# Substitutions in a minibinder against a *Rhynchophorus ferrugineus* deaminase

The starting design is a 71-residue minibinder that lays a strand and two helices against its target, a CMP/dCMP-type deaminase domain-containing protein from *Rhynchophorus ferrugineus*. All structures and outcomes here are computational predictions, with no binding measured experimentally.

Target sequence: MDSQGCSNHRRLCYLEGTNYFMGLACLTALRTFDRNNQVGVCVIDAGQKIVSLGYQNDSHAEINALNSLNSQSVSELYTMFVTKFPCSQCAYVIGTFGIKKLVYPHDKRKKIRTTNAFRILQEFGIDVEPYISNAGEIVLSLGPNN

Starting binder: SPFPYRVRAYARGYEVIVRVKDPLHRAGVAVFLLAALQDPELSVEEVVELLRELMREEGIEIEVELRPLPQ

Computed backbone of the complex, before any changes:
């Protein structure tokens, strides 16, 4: 991994973790057959290991992702990346499952803080964080030796 | 600018620039390019065409520029 102080041993094909996990959720959403309701989810543990991916089908992406997790691992500190702010029903399931952090795409036109879903997430003590890119450009250096 | 978010990838003698309208799609494009540009069975031109086709099918507007790098 990254060594102490800006080492030159960083991997050439590195993508910052938050962008990586949200990007996985975004690509996972493309598996949804109904183009009008594409939603994707990526869940990671405290070690930033991907533990689940889910996409919208007959069930919501959040539900599909959580159903594939081992619920017996209640001590895990899970973060969910989702491509659309959850509805109230999914917010309740997310909270009862024990997700600790939710990352969702920021949209200035949507007042998510006034939604019932947001209130539910807050009542469960979930850290609700908008995905806001702090740069206009992501650079991938895959190198001539690739 | 109508496409304020960009992914710039350097791979196999090319510079690929993809511009998008929102950061969610930028993240998705970044992961796609990270994987696809490392696939030895696909030329860089083929990767760009696959991306264009995927985005067109999904109704996602992008701009793509492919530039050969100096040797």

The binder's first strand pairs with target residues Gly136 to Leu142 through backbone hydrogen bonds, while its Arg6 and Arg8 form salt bridges with target Glu137. Its first helix lies across a largely hydrophobic target surface that includes Leu15, Tyr20, Gly23 and Leu27. Its second helix reaches target Leu30, Arg35 and Gln38. Every substitution below is in the binder, and each step is compared with the best design so far.

## Step 1: Glu57→Asp

Glu57→Asp leaves the ranking essentially unchanged and is not kept. This second-helix residue hydrogen-bonds to target Arg35 through its backbone, which the shorter acid does equally well.

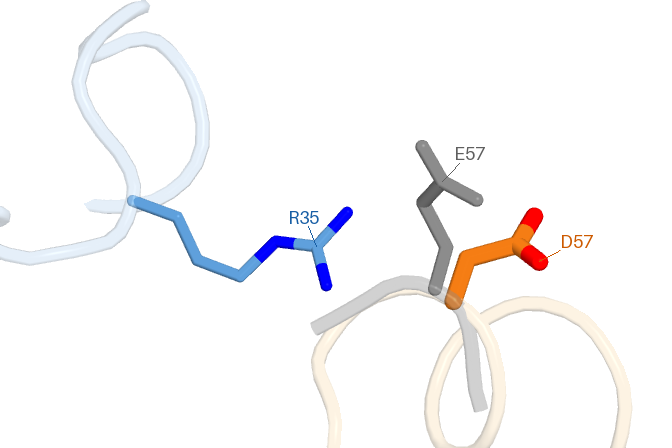
Glu57→Asp near target Arg35, with the old side chain gray, the new one orange and target residues blue. Only one of the repeated predictions is pictured each time, with dashes for its possible hydrogen bonds; only those that persist from model to model count as bonds in the text.

## Step 2: Arg8→Ile

The predicted effect of Arg8→Ile is neutral, so arginine stays. Isoleucine gives up the packing and salt bridge with target Glu137 but preserves the backbone bonds to Ile138 and Leu140. That salt bridge seems dispensable.

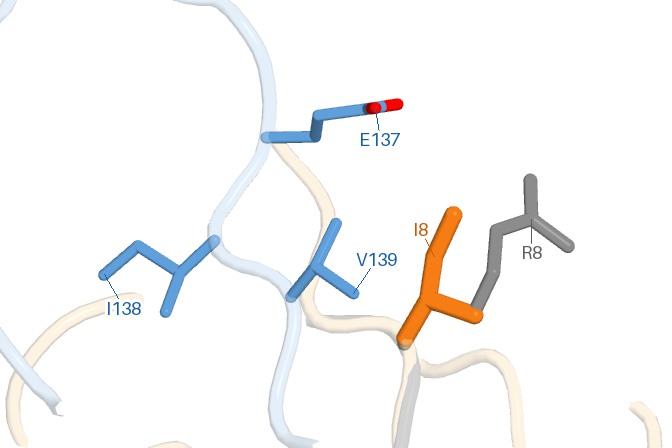
Arg8→Ile beside target Glu137, Ile138 and Val139.

## Step 3: Leu33→Arg

Leu33→Arg is strongly disfavored by the calculation and is dropped. The first-helix leucine only grazes target Leu140 and Leu142, yet with arginine the complex can no longer be modelled reliably. A charge in these hydrophobic surroundings may upset the interface or the binder's own fold.

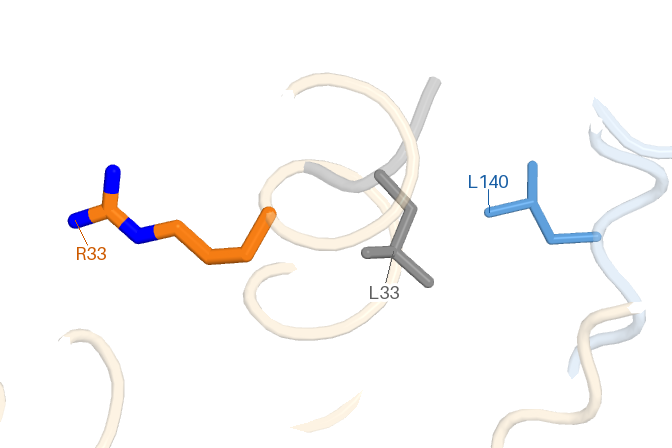
Leu33→Arg near target Leu140.

## Step 4: Val7→Phe

Val7→Phe ranks worse, and valine remains. The ring keeps this strand position's contact with target Leu140 and adds Ile138. Other contacts shift: binder Ala9 loses Leu140 and Ala30 loses Ile138, although Tyr10 and Leu34 gain partners. The larger side chain may be crowding its neighbors.

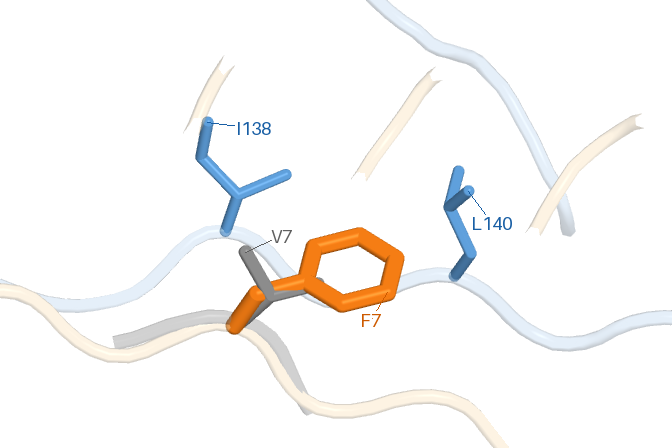
Val7→Phe with target Ile138 and Leu140.

## Step 5: Ala9→Ile

Ala9→Ile makes no appreciable difference to the ranking and is set aside. Isoleucine extends the strand's contact from target Leu140 to Leu142, but binder Val7 loses Leu140 and Leu34 loses target Tyr20. Gains and losses plausibly cancel.

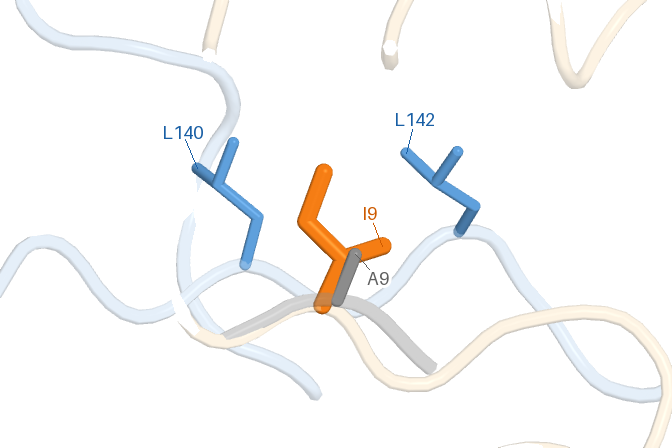
Ala9→Ile with target Leu140 and Leu142.

## Step 6: Leu34→Gln

With Leu34→Gln, predicted affinity increases, and this becomes the best design so far. Leucine rested against target Tyr20. Glutamine instead reaches from the first helix to the target loop at Tyr14 and Leu15, hydrogen-bonding to the Leu15 backbone, and binder Val31 also gains contact with Leu15. An amide suits exposed main chain, offering a bond that leucine's side chain cannot make.

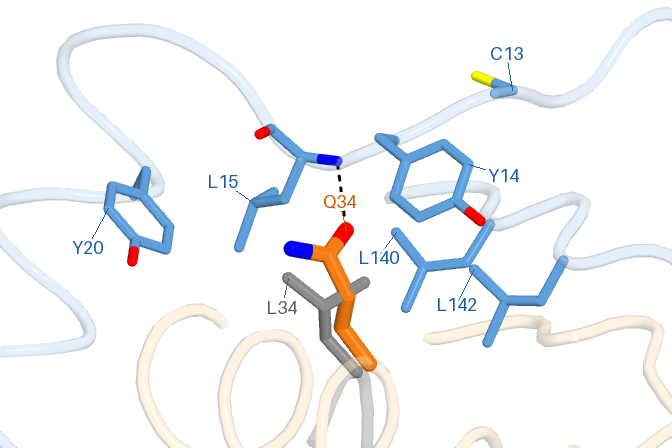
Leu34→Gln among target residues including Tyr14, Leu15 and Tyr20.

## Step 7: Pro4→Leu

Pro4→Leu ranks about level and is not adopted. The loop proline only brushes target Gly136, and leucine finds no lasting partner, so this position appears peripheral.

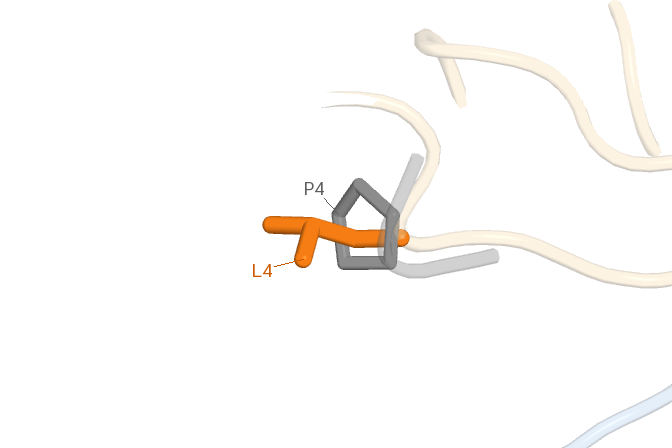
Pro4→Leu, with no target residue close enough to be drawn.

## Step 8: Arg26→Asn/Leu54→Phe

The calculation is indifferent to Arg26→Asn/Leu54→Phe, and neither is kept. In the first helix, asparagine loses arginine's hydrogen bonds to target Ser133 and the Gly136 backbone, and only skims Ile138. In the second, phenylalanine meets target Leu30 as leucine did. Either both are tolerated or their effects offset.

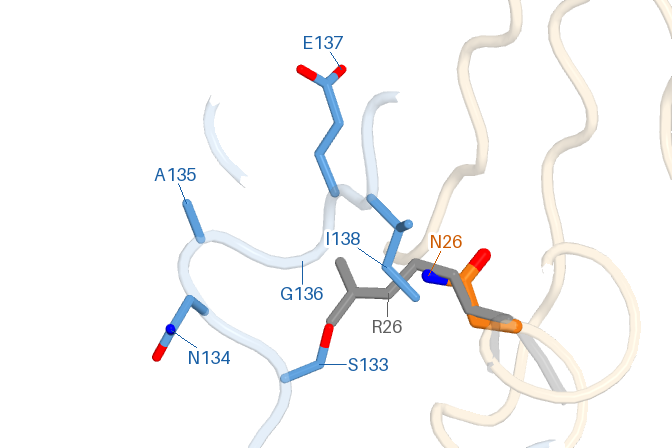
Arg26→Asn beside the target stretch from Ser133 to Ile138.

## Step 9: Arg8→Tyr

Arg8→Tyr is inferior by the score and is discarded. Tyrosine retains the strand pairing and lies against target Glu137 and Val139, without the salt bridge. Isoleucine lost that bridge at no evident cost, so the contacts do not explain the decline.

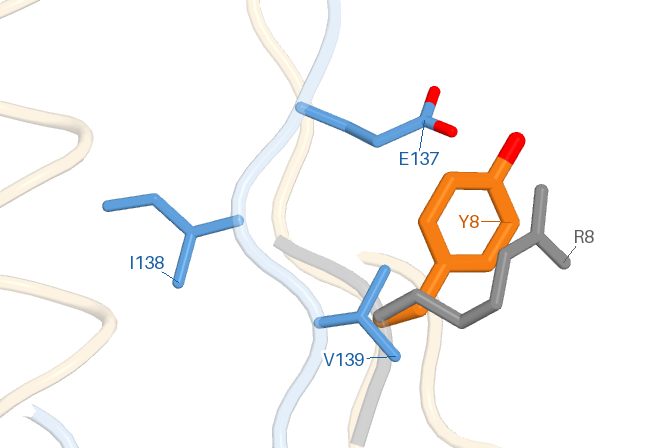
Arg8→Tyr beside target Glu137, Ile138 and Val139.

## Step 10: Ala35→Glu

Ala35→Glu is favored by the calculation and joins Gln34 in the best design so far. Alanine had no consistent target contact, and glutamate just reaches from the first helix to target Tyr20. Binder Tyr10 gains target His9, while Val7 loses Leu140. A carboxylate could suit the tyrosine hydroxyl, but so faint a contact leaves the cause uncertain.

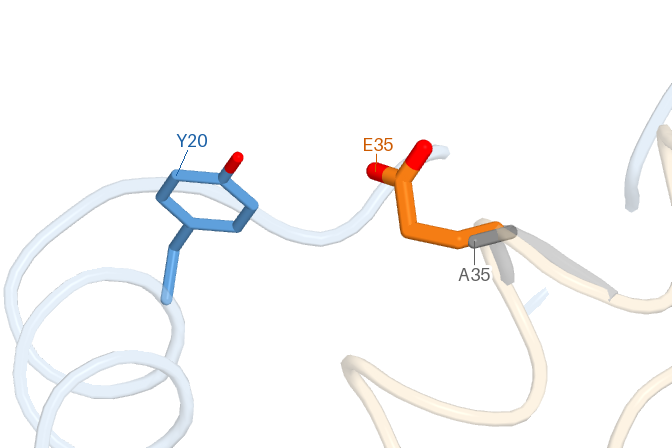
Ala35→Glu near target Tyr20.

## Step 11: Gln34→Ala

The predicted effect of Gln34→Ala is negative, so glutamine stays. Alanine loses the packing with target Tyr14 and Leu15 and the hydrogen bond to the Leu15 backbone, keeping only slight contact with Leu140 and Leu142. This suggests that the gain in step 6 came from glutamine's own interactions, beyond simply removing leucine.

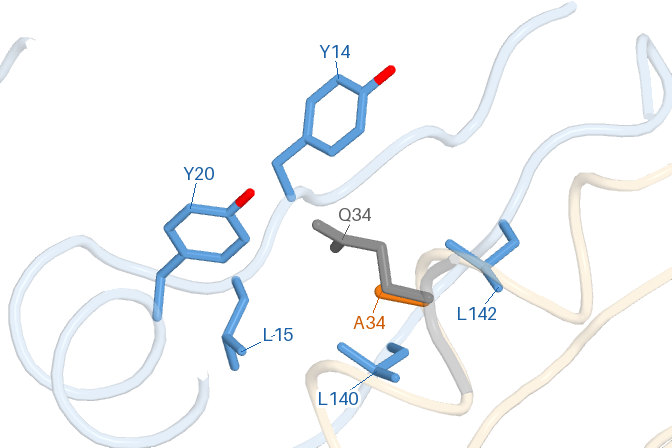
Gln34→Ala among target Tyr14, Leu15, Tyr20, Leu140 and Leu142.

## Step 12: Ala11→Tyr/Gln34→Met

Predicted affinity decreases with Ala11→Tyr/Gln34→Met, and the pair is dropped. On the strand, tyrosine makes fuller contact with target Leu142. Methionine touches target Leu15 and Tyr20 but loses Tyr14 and the hydrogen bond. That fits a preference for glutamine at 34, although Tyr11 may share responsibility.

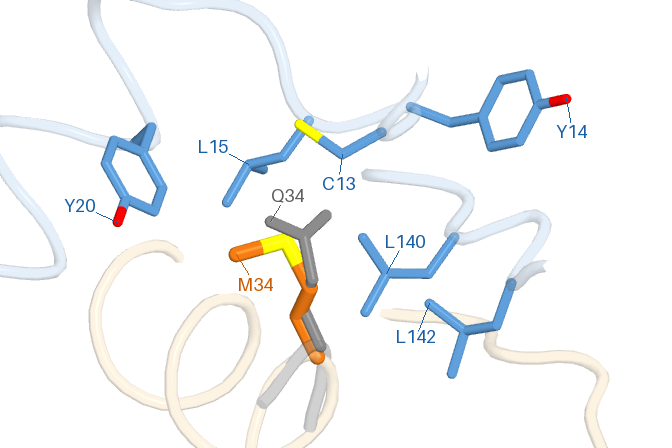
Gln34→Met among target residues including Tyr14, Leu15 and Tyr20.

## Step 13: Leu37→Phe/Gln38→Thr

Leu37→Phe/Gln38→Thr leaves the ranking about where it was and is not carried forward. Both sit late in the first helix. Phenylalanine preserves leucine's hydrophobic contact with target Leu142, while threonine gives up target Tyr14 and only approaches Asn145.

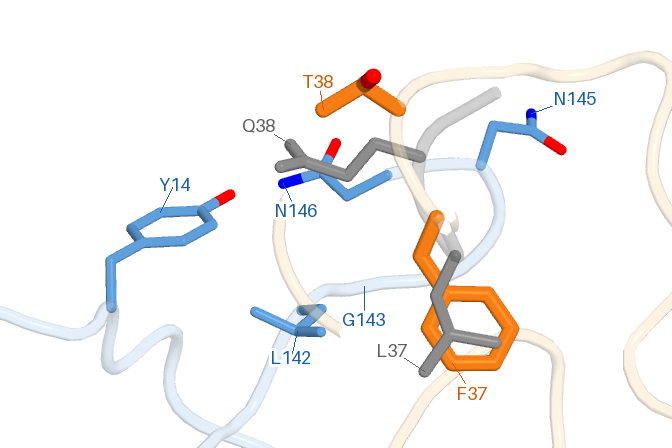
Leu37→Phe/Gln38→Thr with target residues including Tyr14, Leu142 and Asn145.

## Step 14: Leu33→Phe/Glu35→Met

Leu33→Phe/Glu35→Met is disfavored by the calculation, and neither is retained. Phenylalanine remains at the fringe of target Leu140 and Leu142, and methionine loses glutamate's light touch on Tyr20. Binder Gln34 also slips off target Tyr14. Losing Glu35 may matter, but so may the added bulk at 33.

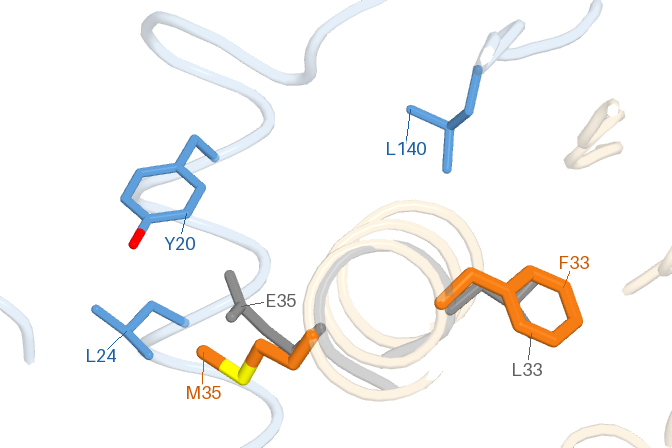
Leu33→Phe/Glu35→Met near target Tyr20, Leu24 and Leu140.

## Step 15: Arg26→Met/Val31→Leu

Arg26→Met/Val31→Leu has no clear predicted effect and is set aside. Methionine trades arginine's salt bridge with target Asp2 and hydrogen bonds to the Ser133 loop for packing against Glu137 and Ile138. Leucine covers much the same hydrophobic patch as valine, exchanging target Gly23 for Leu24. As in step 8, Arg26's polar contacts look replaceable, though again a second substitution could be compensating.

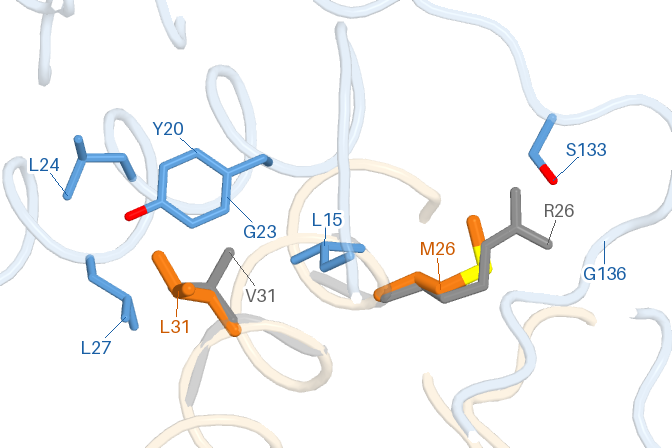
Val31→Leu/Arg26→Met with target residues including Tyr20, Gly23, Leu24, Ser133 and Gly136.

## Step 16: Ala27→Leu/Glu58→Ala

Ala27→Leu/Glu58→Ala ranks better, and both are kept. In the first helix, Ala27 hardly reached the target, whereas leucine nestles against target Met22, Gly23, Cys26 and Tyr131. In the second, Ala58 still meets target Leu30 and now bonds to target Gln38 through its backbone. Binder Glu35 also gains packing and a hydrogen bond with target Tyr20, while binder Arg6 loses its backbone bond to Gly136. Filling a hydrophobic hollow at 27 is an attractive explanation, but neither substitution is tested alone.

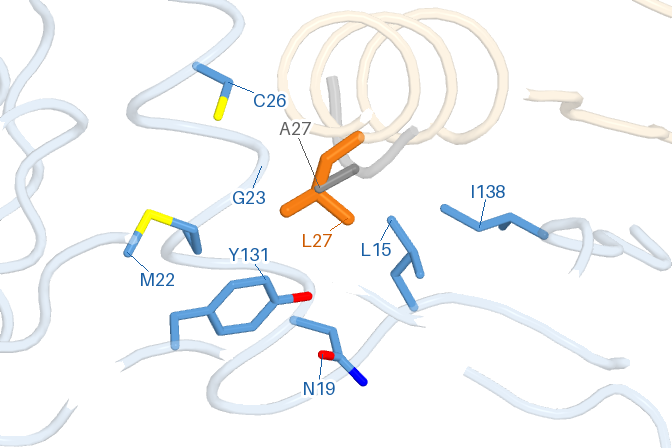
Ala27→Leu among target residues including Met22, Gly23, Cys26 and Tyr131.

## The final design

The best design overall carries Ala27→Leu/Leu34→Gln/Ala35→Glu/Glu58→Ala. It ranks far better than the start, and its interface is predicted with confidence.

Final binder: SPFPYRVRAYARGYEVIVRVKDPLHRLGVAVFLQEALQDPELSVEEVVELLRELMREAGIEIEVELRPLPQ

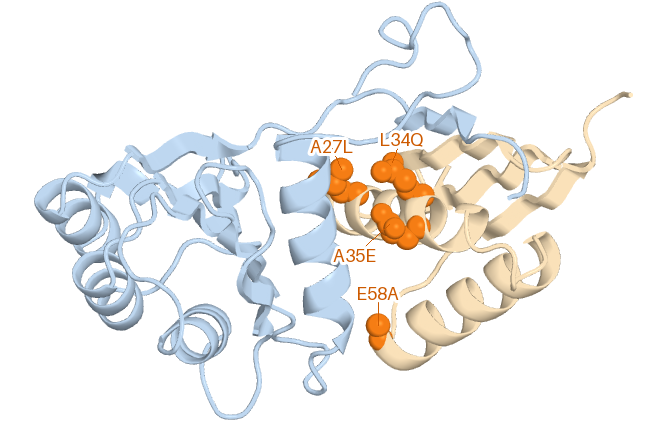
The final complex, with the target pale blue, the binder pale orange and side chains that differ from the start as orange spheres.

## What this target wants

The predictions favor a binder strand whose positions 6, 8 and 10 pair with the backbone of target Ile138, Leu140 and Leu142. Modest hydrophobic side chains at binder positions 7 and 9 cover target Leu140, and the salt bridge from Arg8 appears optional.

On the first helix, the favored design sets a hydrophobic center of Leu27, Ala30 and Val31 against the target's Tyr20 to Leu27 helix and the nearby Leu15, Tyr131 and Ile138. The best-supported preferences are polar: glutamine at binder position 34 to bond with the target Leu15 backbone, and glutamate at 35 beside target Tyr20. Binder Leu37 covers target Leu142, and nonpolar residues at 54, 55 and 58 cover target Leu30, though the evidence for Leu27 and Ala58 holds only for the pair.

The calculation argues most strongly against arginine at binder position 33. It also disfavors phenylalanine at 7, tyrosine at 8, and giving up the amide at 34.